# Sequence changes in a nanobody against CutA1

The target is CutA1, a divalent ion tolerance protein from Desulfovibrionaceae.

Target sequence: MSVTLVYITAGDAQEAREIGAELVMRHLAACVNIFDKMESMYWWEGEIKTASEVVLIAKTSPELVGKLTEAVKNLHSYDCPCVVALESKEGNEEFFKWVHSHTS

Starting nanobody, numbered sequentially: EVQLLESGGGEVQPGGSLRLSCAASGFPLQFFIMSWYRQAPGKQREWVSTINGEGDTEYAESVKGRFTISRDNAKNTLYLQMSSLRAEDTAVYYCARRVRIKKNGVRYKYLVWGQGTLVTVKP

Here is the predicted structure of the unmutated complex.
């Protein structure tokens, strides 16, 4: 059994809080971590742009990544939000069991 | 299921104080934008105060300096402390949670309401 970490960015802390709460309330994630005050740098239309953003990391079962992604897309203010799944190889199996018990 | 239950309303003399409570269930209220609204007889529902997830507060001009919005995250309860009450504060007070959804590519904001609690300021 494995756990998937899902990396999500949001435009501000309030959006991140609302998205994170919805994922947990719907049992699409067992828990989320919210990291405020992140700086983004990226190319846009030939220029380097910057922004202040927020990071969410959701912990979920691998089979729920699709549903979690769709939920984020429907809640998110961005048209193309960053939602990227990172598969785990190994870790604390008691924590993995806990994640699966809250995402089933 | 999401529920909001207001309490603490009643009759009070002018200049008096009341504290309204809104018990939330089914969601962690500290993660959402929460507001108080009120509706006087024969009038439209009007905004009173808002608190966001970071704890920043805003107030309608008519209540600024007299009302204080707050929350207790451990009890999952929103409060409105009202002081220096006036006759024009007589209304049913509603707790509200702001909800955002995206439908057919269009974003919508709407409010989920409680049942309300009546505040009457006697002449």
């Amino acid at each position: 059994m494995s756990v998937t970490l899902v990396y999500i960015t949001a435009g501000d802390a309030q959006e991140a809080r609302e998205i994170g709460a919805e994922l947990v309330m719907r049992h699409l994630a067992a828990c989320v971590n919210i990291f405020d005050k992140m700086e983004s740098m990226y190319w846009w239309e030939g220029e380097i742009k910057t922004a202040s953003e927020v990071v969410l990391i959701a912990k979920t079962s691998p089979e729920l990544v699709g549903k979690l992604t769709e939920a984020v897309k429907n809640l998110h203010s961005y048209d193309c939000p960053c939602v990227v799944a990172l598969e785990s190889k190994e870790g604390n199996e008691e924590f993995f069991k806990w994640v699966h018990s809250h995402t089933s | 299921e999401v529920q909001l239950l207001e309490s603490g309303g009643g009759e009070v003399q002018p200049g008096g104080s009341l504290r309204l409570s809104c018990a939330a269930s089914g969601f962690p209220l500290q993660f959402f934008i929460m507001s108080w609204y009120r509706q006087a007889p024969g009038k439209q529902r009007e905004w009173v105060s808002t608190i966001n997830g970071e704890g920043d507060t805003e107030y309608a001009e008519s209540v600024k300096g007299r009302f204080t919005i707050s929350r207790d995250n451990a009890k999952n309860t929103l409060y409105l402390q009202m002081s220096s009450l006036r006759a024009e504060d007589t209304a049913v007070y509603y707790c509200a949670r702001r909800v955002r959804i995206k439908k057919n590519g269009v974003r919508y904001k709407y409010l989920v309401w409680g049942q309300g609690t009546l505040v009457t300021v006697k002449p």

All structures and effects of sequence changes here are inferred from computer predictions, not measured.

## I33T

What does I33T do to binding? It reduces predicted binding. In the starting design, our current lead, I33 of CDR1 rests against target Q14. With the smaller, more polar threonine, the nanobody cannot be placed reliably, so nonpolar bulk may matter here.

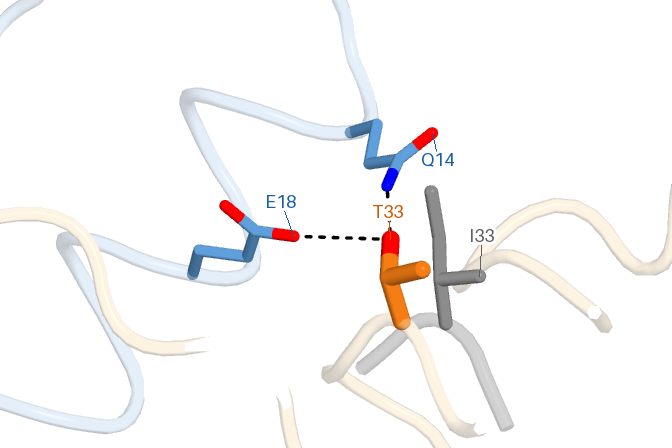
I33T near target Q14 and E18, with the old side chain gray, the new one orange and target residues blue. Only one of the repeated predictions is pictured each time, with dashes for its possible hydrogen bonds; the text counts only contacts that most of the models share.

## F32V/R97S

Would ordering F32V/R97S give you a better binder? No, a worse one is predicted. Binder F32 lies against target E18, A21 and M25 along a helix, while binder R97 only grazes the target. Both side chains shrink and no dependable pose emerges, so either change could be responsible.

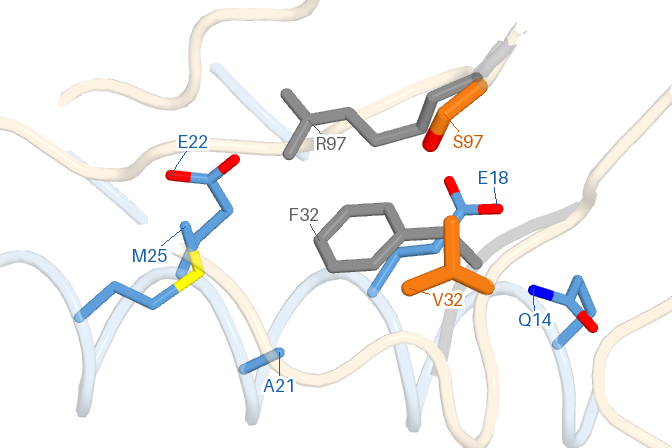
F32V/R97S laid onto the earlier design's pose, near target E18, A21, E22 and M25.

## F32Y/E54A

Would F32Y/E54A count as affinity-maturing? No, it erodes predicted affinity. Tyrosine adds a hydroxyl to a ring beside the target's nonpolar A21 and M25, and alanine cannot keep E54's salt bridge to target R17. The candidate's placement is too uncertain to show which matters.

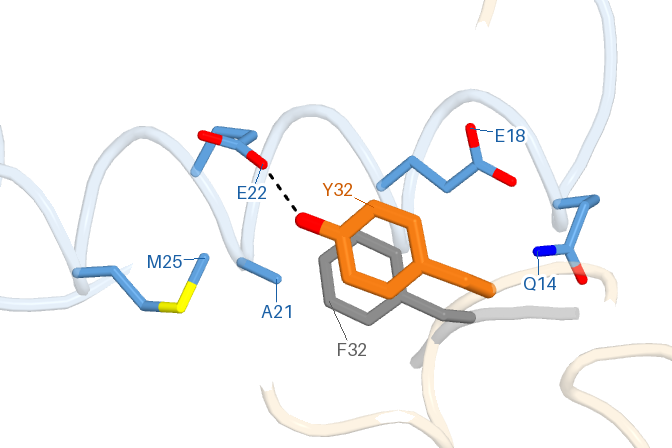
F32Y near target E18, A21, E22 and M25.

## R98H

Is R98H a good idea or a bad one? Neither, really: predicted binding holds steady. R98 in CDR3 forms a salt bridge with target E18, whereas histidine finds no lasting partner. Elsewhere, binder P28 gains contact with target A21, while bonds to target R17 and S77 disappear. The R98 bridge seems dispensable, but the current lead stays.

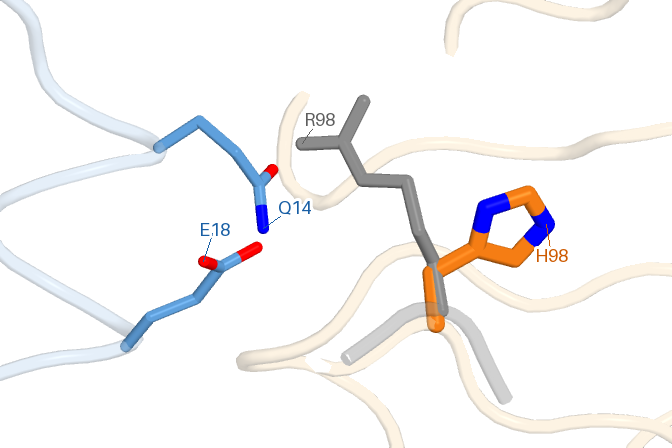
R98H near target Q14 and E18.

## N52H/R100H

Is N52H/R100H expected to enhance or reduce affinity? It is expected to reduce it. Binder N52 only brushes target Q14, while binder R100 pairs with target E18. Histidine is shorter than arginine and mostly neutral, which could cost that salt bridge, but the pose is unresolved and N52H may also contribute.

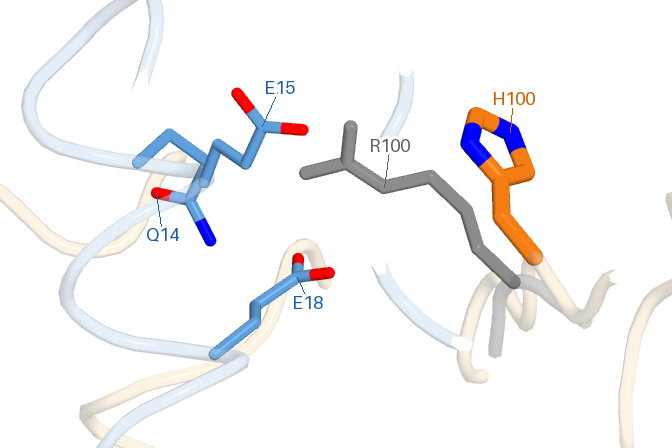
R100H near target Q14, E15 and E18.

## F32N/K102Y

What is the consequence of F32N/K102Y for binding? Predicted binding falls. Binder K102 donates hydrogen bonds to the backbone of target K73 and Y78, where a helix ends. Tyrosine lacks its flexible, charged tip, and asparagine gives up the F32 ring. Either loss might explain why no convincing complex forms.

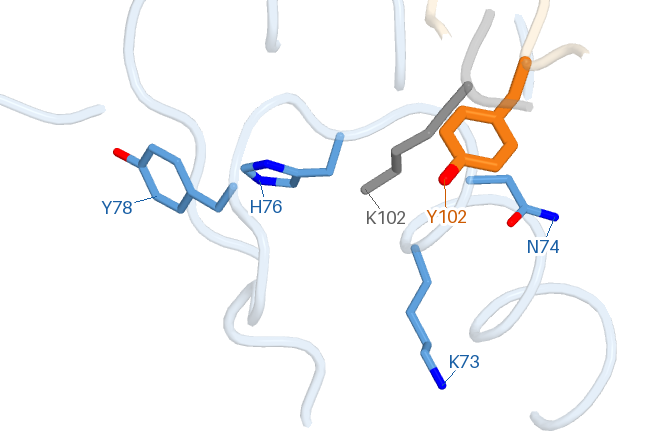
K102Y near target K73, N74, H76 and Y78.

## F32I/I33F

Would F32I/I33F be a better binder than the one you have now? No, it is predicted to be worse. The swap keeps both binder positions hydrophobic, yet leaves no trustworthy pose. Their original contacts, from target Q14 to M25, may depend on shape as well as oiliness.

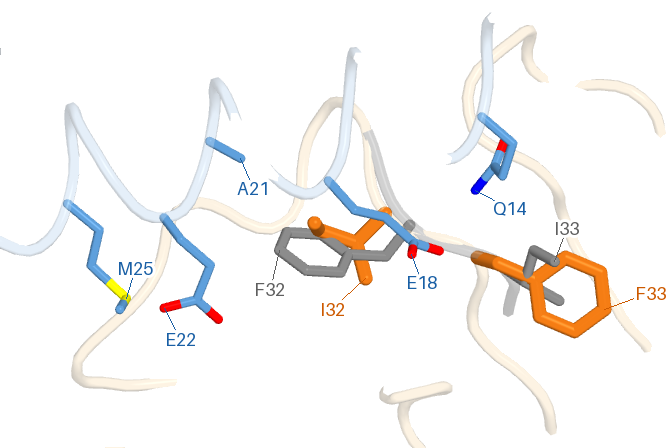
F32I/I33F near target Q14, E18, A21 and M25.

## F31T/K102L

Does F31T/K102L mature affinity? No, computed affinity declines. Binder F31 covers target R17 and A21 with a surface that threonine cannot match, and leucine cannot make K102's side-chain hydrogen bonds. With the binding position uncertain and both changes made together, their effects cannot be separated.

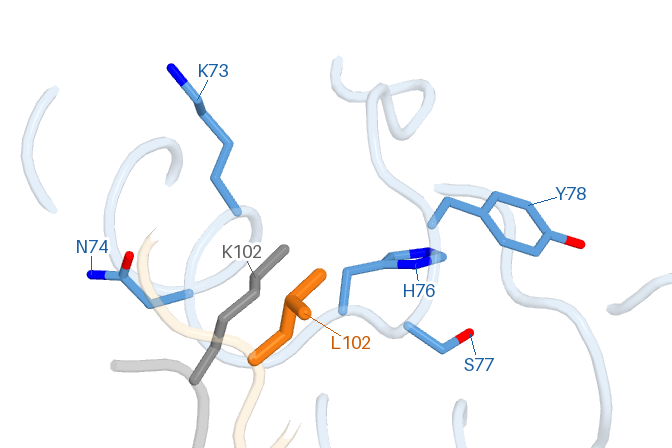
K102L near target K73, N74, H76, S77 and Y78.

## G53S/E54D

How about G53S/E54D: good idea or bad? A good one: predicted affinity rises sharply, and this becomes the current lead. In CDR2, S53 keeps glycine's backbone hydrogen bond to target Q14 and adds hydrogen bonds to target Q14 and R17. The shorter D54 retains the R17 salt bridge without crowding the target's negative D36. Binder I101 also settles against target N74. Added bonding and reduced repulsion could both help.

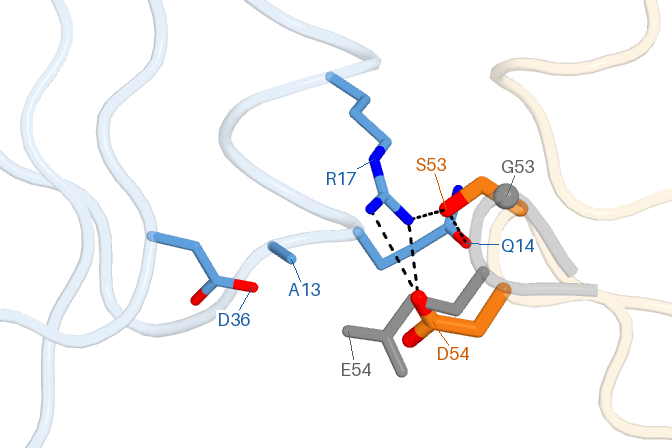
G53S/E54D near target Q14, R17 and D36.

## S53Y/R100N

Should you expect S53Y/R100N to raise or lower affinity? Expect it to be far lower. Tyrosine may be too large for the spot where binder S53 bonds to target Q14 and R17. Binder R100 only skims target L75 in the current lead, which casts suspicion on position 53, though no reliable pose confirms this.

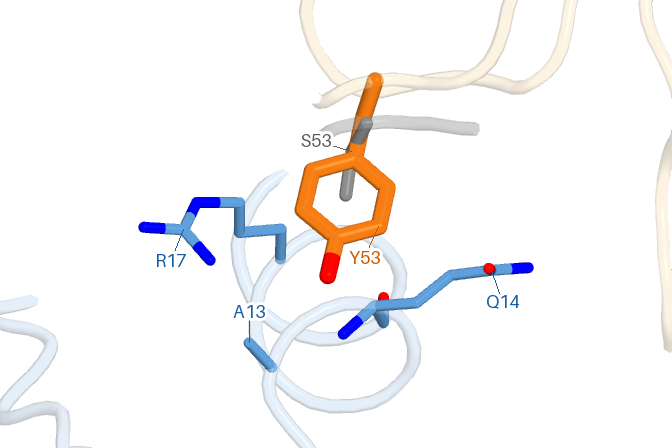
S53Y near target A13, Q14 and R17.

## I33L/I101S

How does I33L/I101S affect binding? Predicted binding is essentially unaltered. Binder position 33 trades packing against target Q14 for a backbone hydrogen bond to target E18, and binder S101 keeps only a trace of isoleucine's contact with target N74. The pair seems tolerated but is not carried forward.

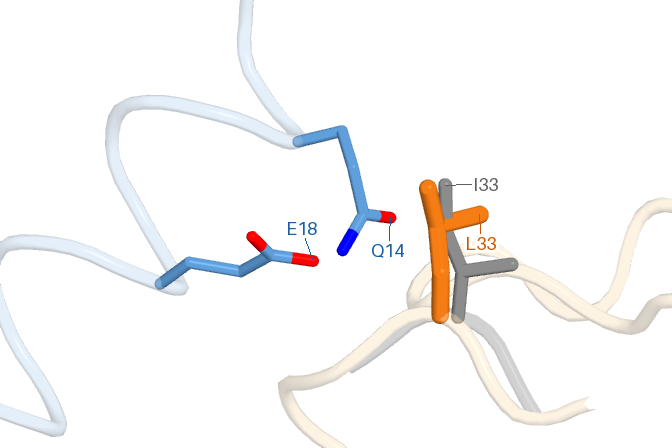
I33L near target Q14 and E18.

## R107L

Would ordering R107L get you a better binder? Yes, a better one is predicted, and it becomes the current lead. Leucine in CDR3 loses arginine's hydrogen bond to the backbone of target S77 but still leans on that loop residue. Binder I101 loses its packing on target N74, while binder R100 gains packing against target E15 and E18 and a hydrogen bond to the L75 backbone. The benefit may be indirect, through a repositioned CDR3.

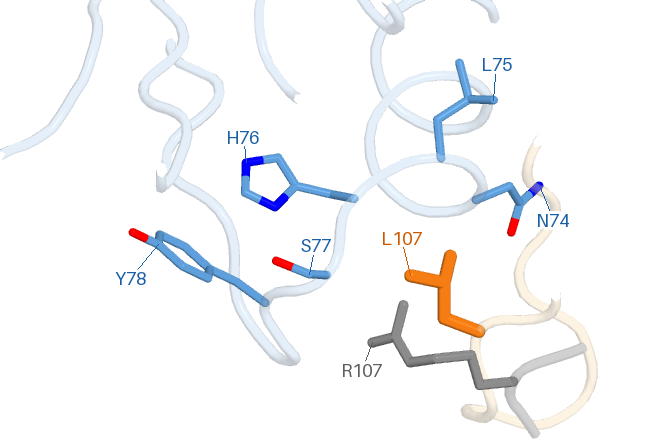
R107L near target N74, L75, H76, S77 and Y78.

## L107V

Is L107V an affinity-maturing change? No, modelled affinity drops. Shorter, branched valine makes no consistent contact with target S77. Binder I101 returns to target N74, but binder R100 loses its packing against target E15 and E18 and its E18 salt bridge. Leucine's reach may help hold the loop in place.

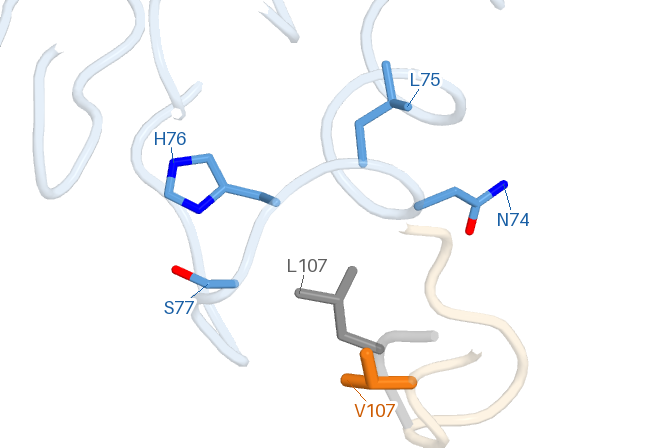
L107V near target N74, L75, H76 and S77.

## R97G/R100S

Is R97G/R100S a good move or a bad one? A bad one: predicted binding drops steeply. In the current lead, R97 forms a salt bridge with target E22, and R100 with target E15 and E18. Removing both charges leaves no credible pose, plausibly because this acidic helix needs positive partners. Glycine may also loosen CDR3.

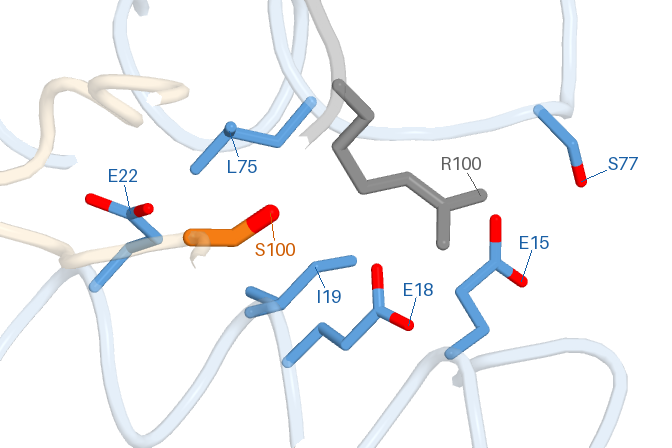
R100S laid onto the earlier design's pose, near target E15, E18, E22 and L75.

## D54A/K102R

Is D54A/K102R expected to strengthen or weaken binding? It is expected to strengthen it, and it becomes the current lead. Binder R102 keeps lysine's hydrogen bonds to the backbone of target K73, H76 and Y78, adds one to S77, and forms a salt bridge with target D79. Binder A54 gives up the bridge to target R17. Binder R100 shifts from target E18 and L75 toward S77, and binder I101 regains target N74. Arginine's broader bonding probably outweighs the losses, though neither change is tested alone.

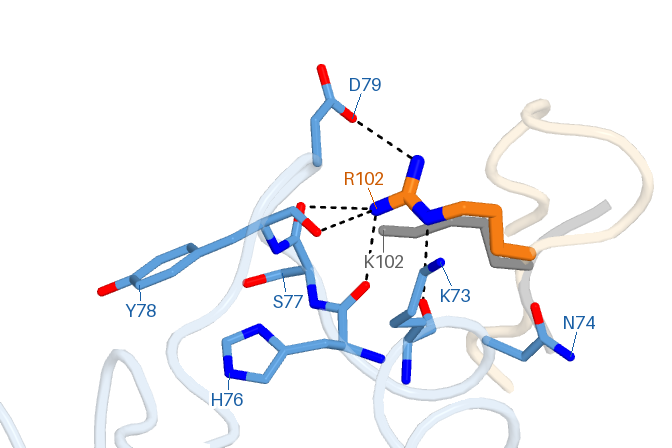
K102R near target K73, H76, S77, Y78 and D79.

## F32K/N52S

What does F32K/N52S mean for binding? Predicted binding is greatly reduced. In the current lead, F32 sits against target E18, A21 and E22, while N52 hardly meets target Q14. Lysine might seem suited to those glutamates, but the candidate finds no clear pose. Losing the ring's flat surface is a likely cause, although N52S may share the blame.

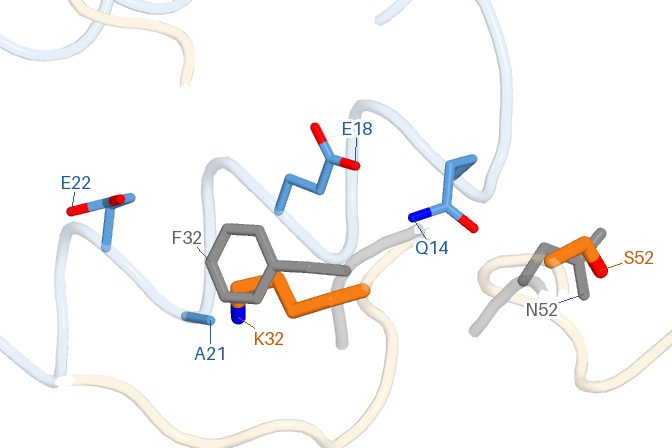
F32K/N52S laid onto the earlier design's pose, near target Q14, E18, A21 and E22.

## What this target wants

The best design overall carries G53S/E54A/K102R/R107L relative to the start. It is predicted to bind far better, with moderate confidence in the modelled interface.

Final sequence: EVQLLESGGGEVQPGGSLRLSCAASGFPLQFFIMSWYRQAPGKQREWVSTINSAGDTEYAESVKGRFTISRDNAKNTLYLQMSSLRAEDTAVYYCARRVRIRKNGVLYKYLVWGQGTLVTVKP

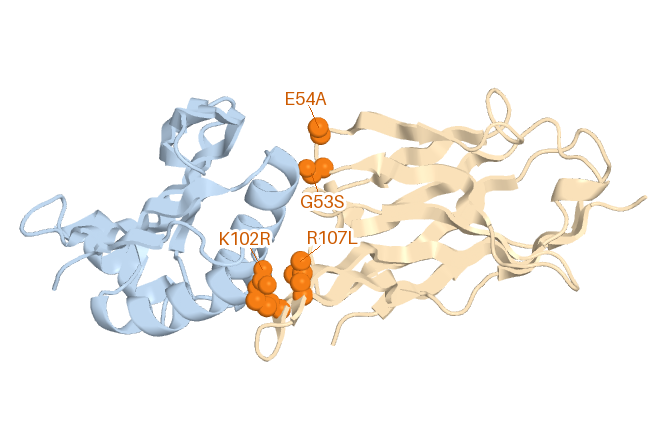
The final complex, with the target pale blue, the binder pale orange and side chains that differ from the start as orange spheres.

Along the target helix from Q14 to M25, the predictions favor hydrophobic packing by binder F27, P28, F31, F32 and I33. They also favor a small hydrogen-bonding residue at binder position 53, facing target Q14 and R17, while position 54 need not be acidic, at least alongside R102. Binder R97, R98 and R100 meet target E22, E18 and E15 respectively, although R98 appears replaceable in the starting design.

Around target K73 to D79, the predictions favor a long, positive hydrogen-bond donor at binder position 102, with arginine in the best design. Leucine is preferred at 107, despite having no steady target contact in the final complex.

They argue against threonine at binder position 33 and valine at 107. Every candidate that replaces F31, F32, R97 or R100, puts tyrosine at 53 or removes the charge at 102 also fares worse, though those warnings all come from paired changes.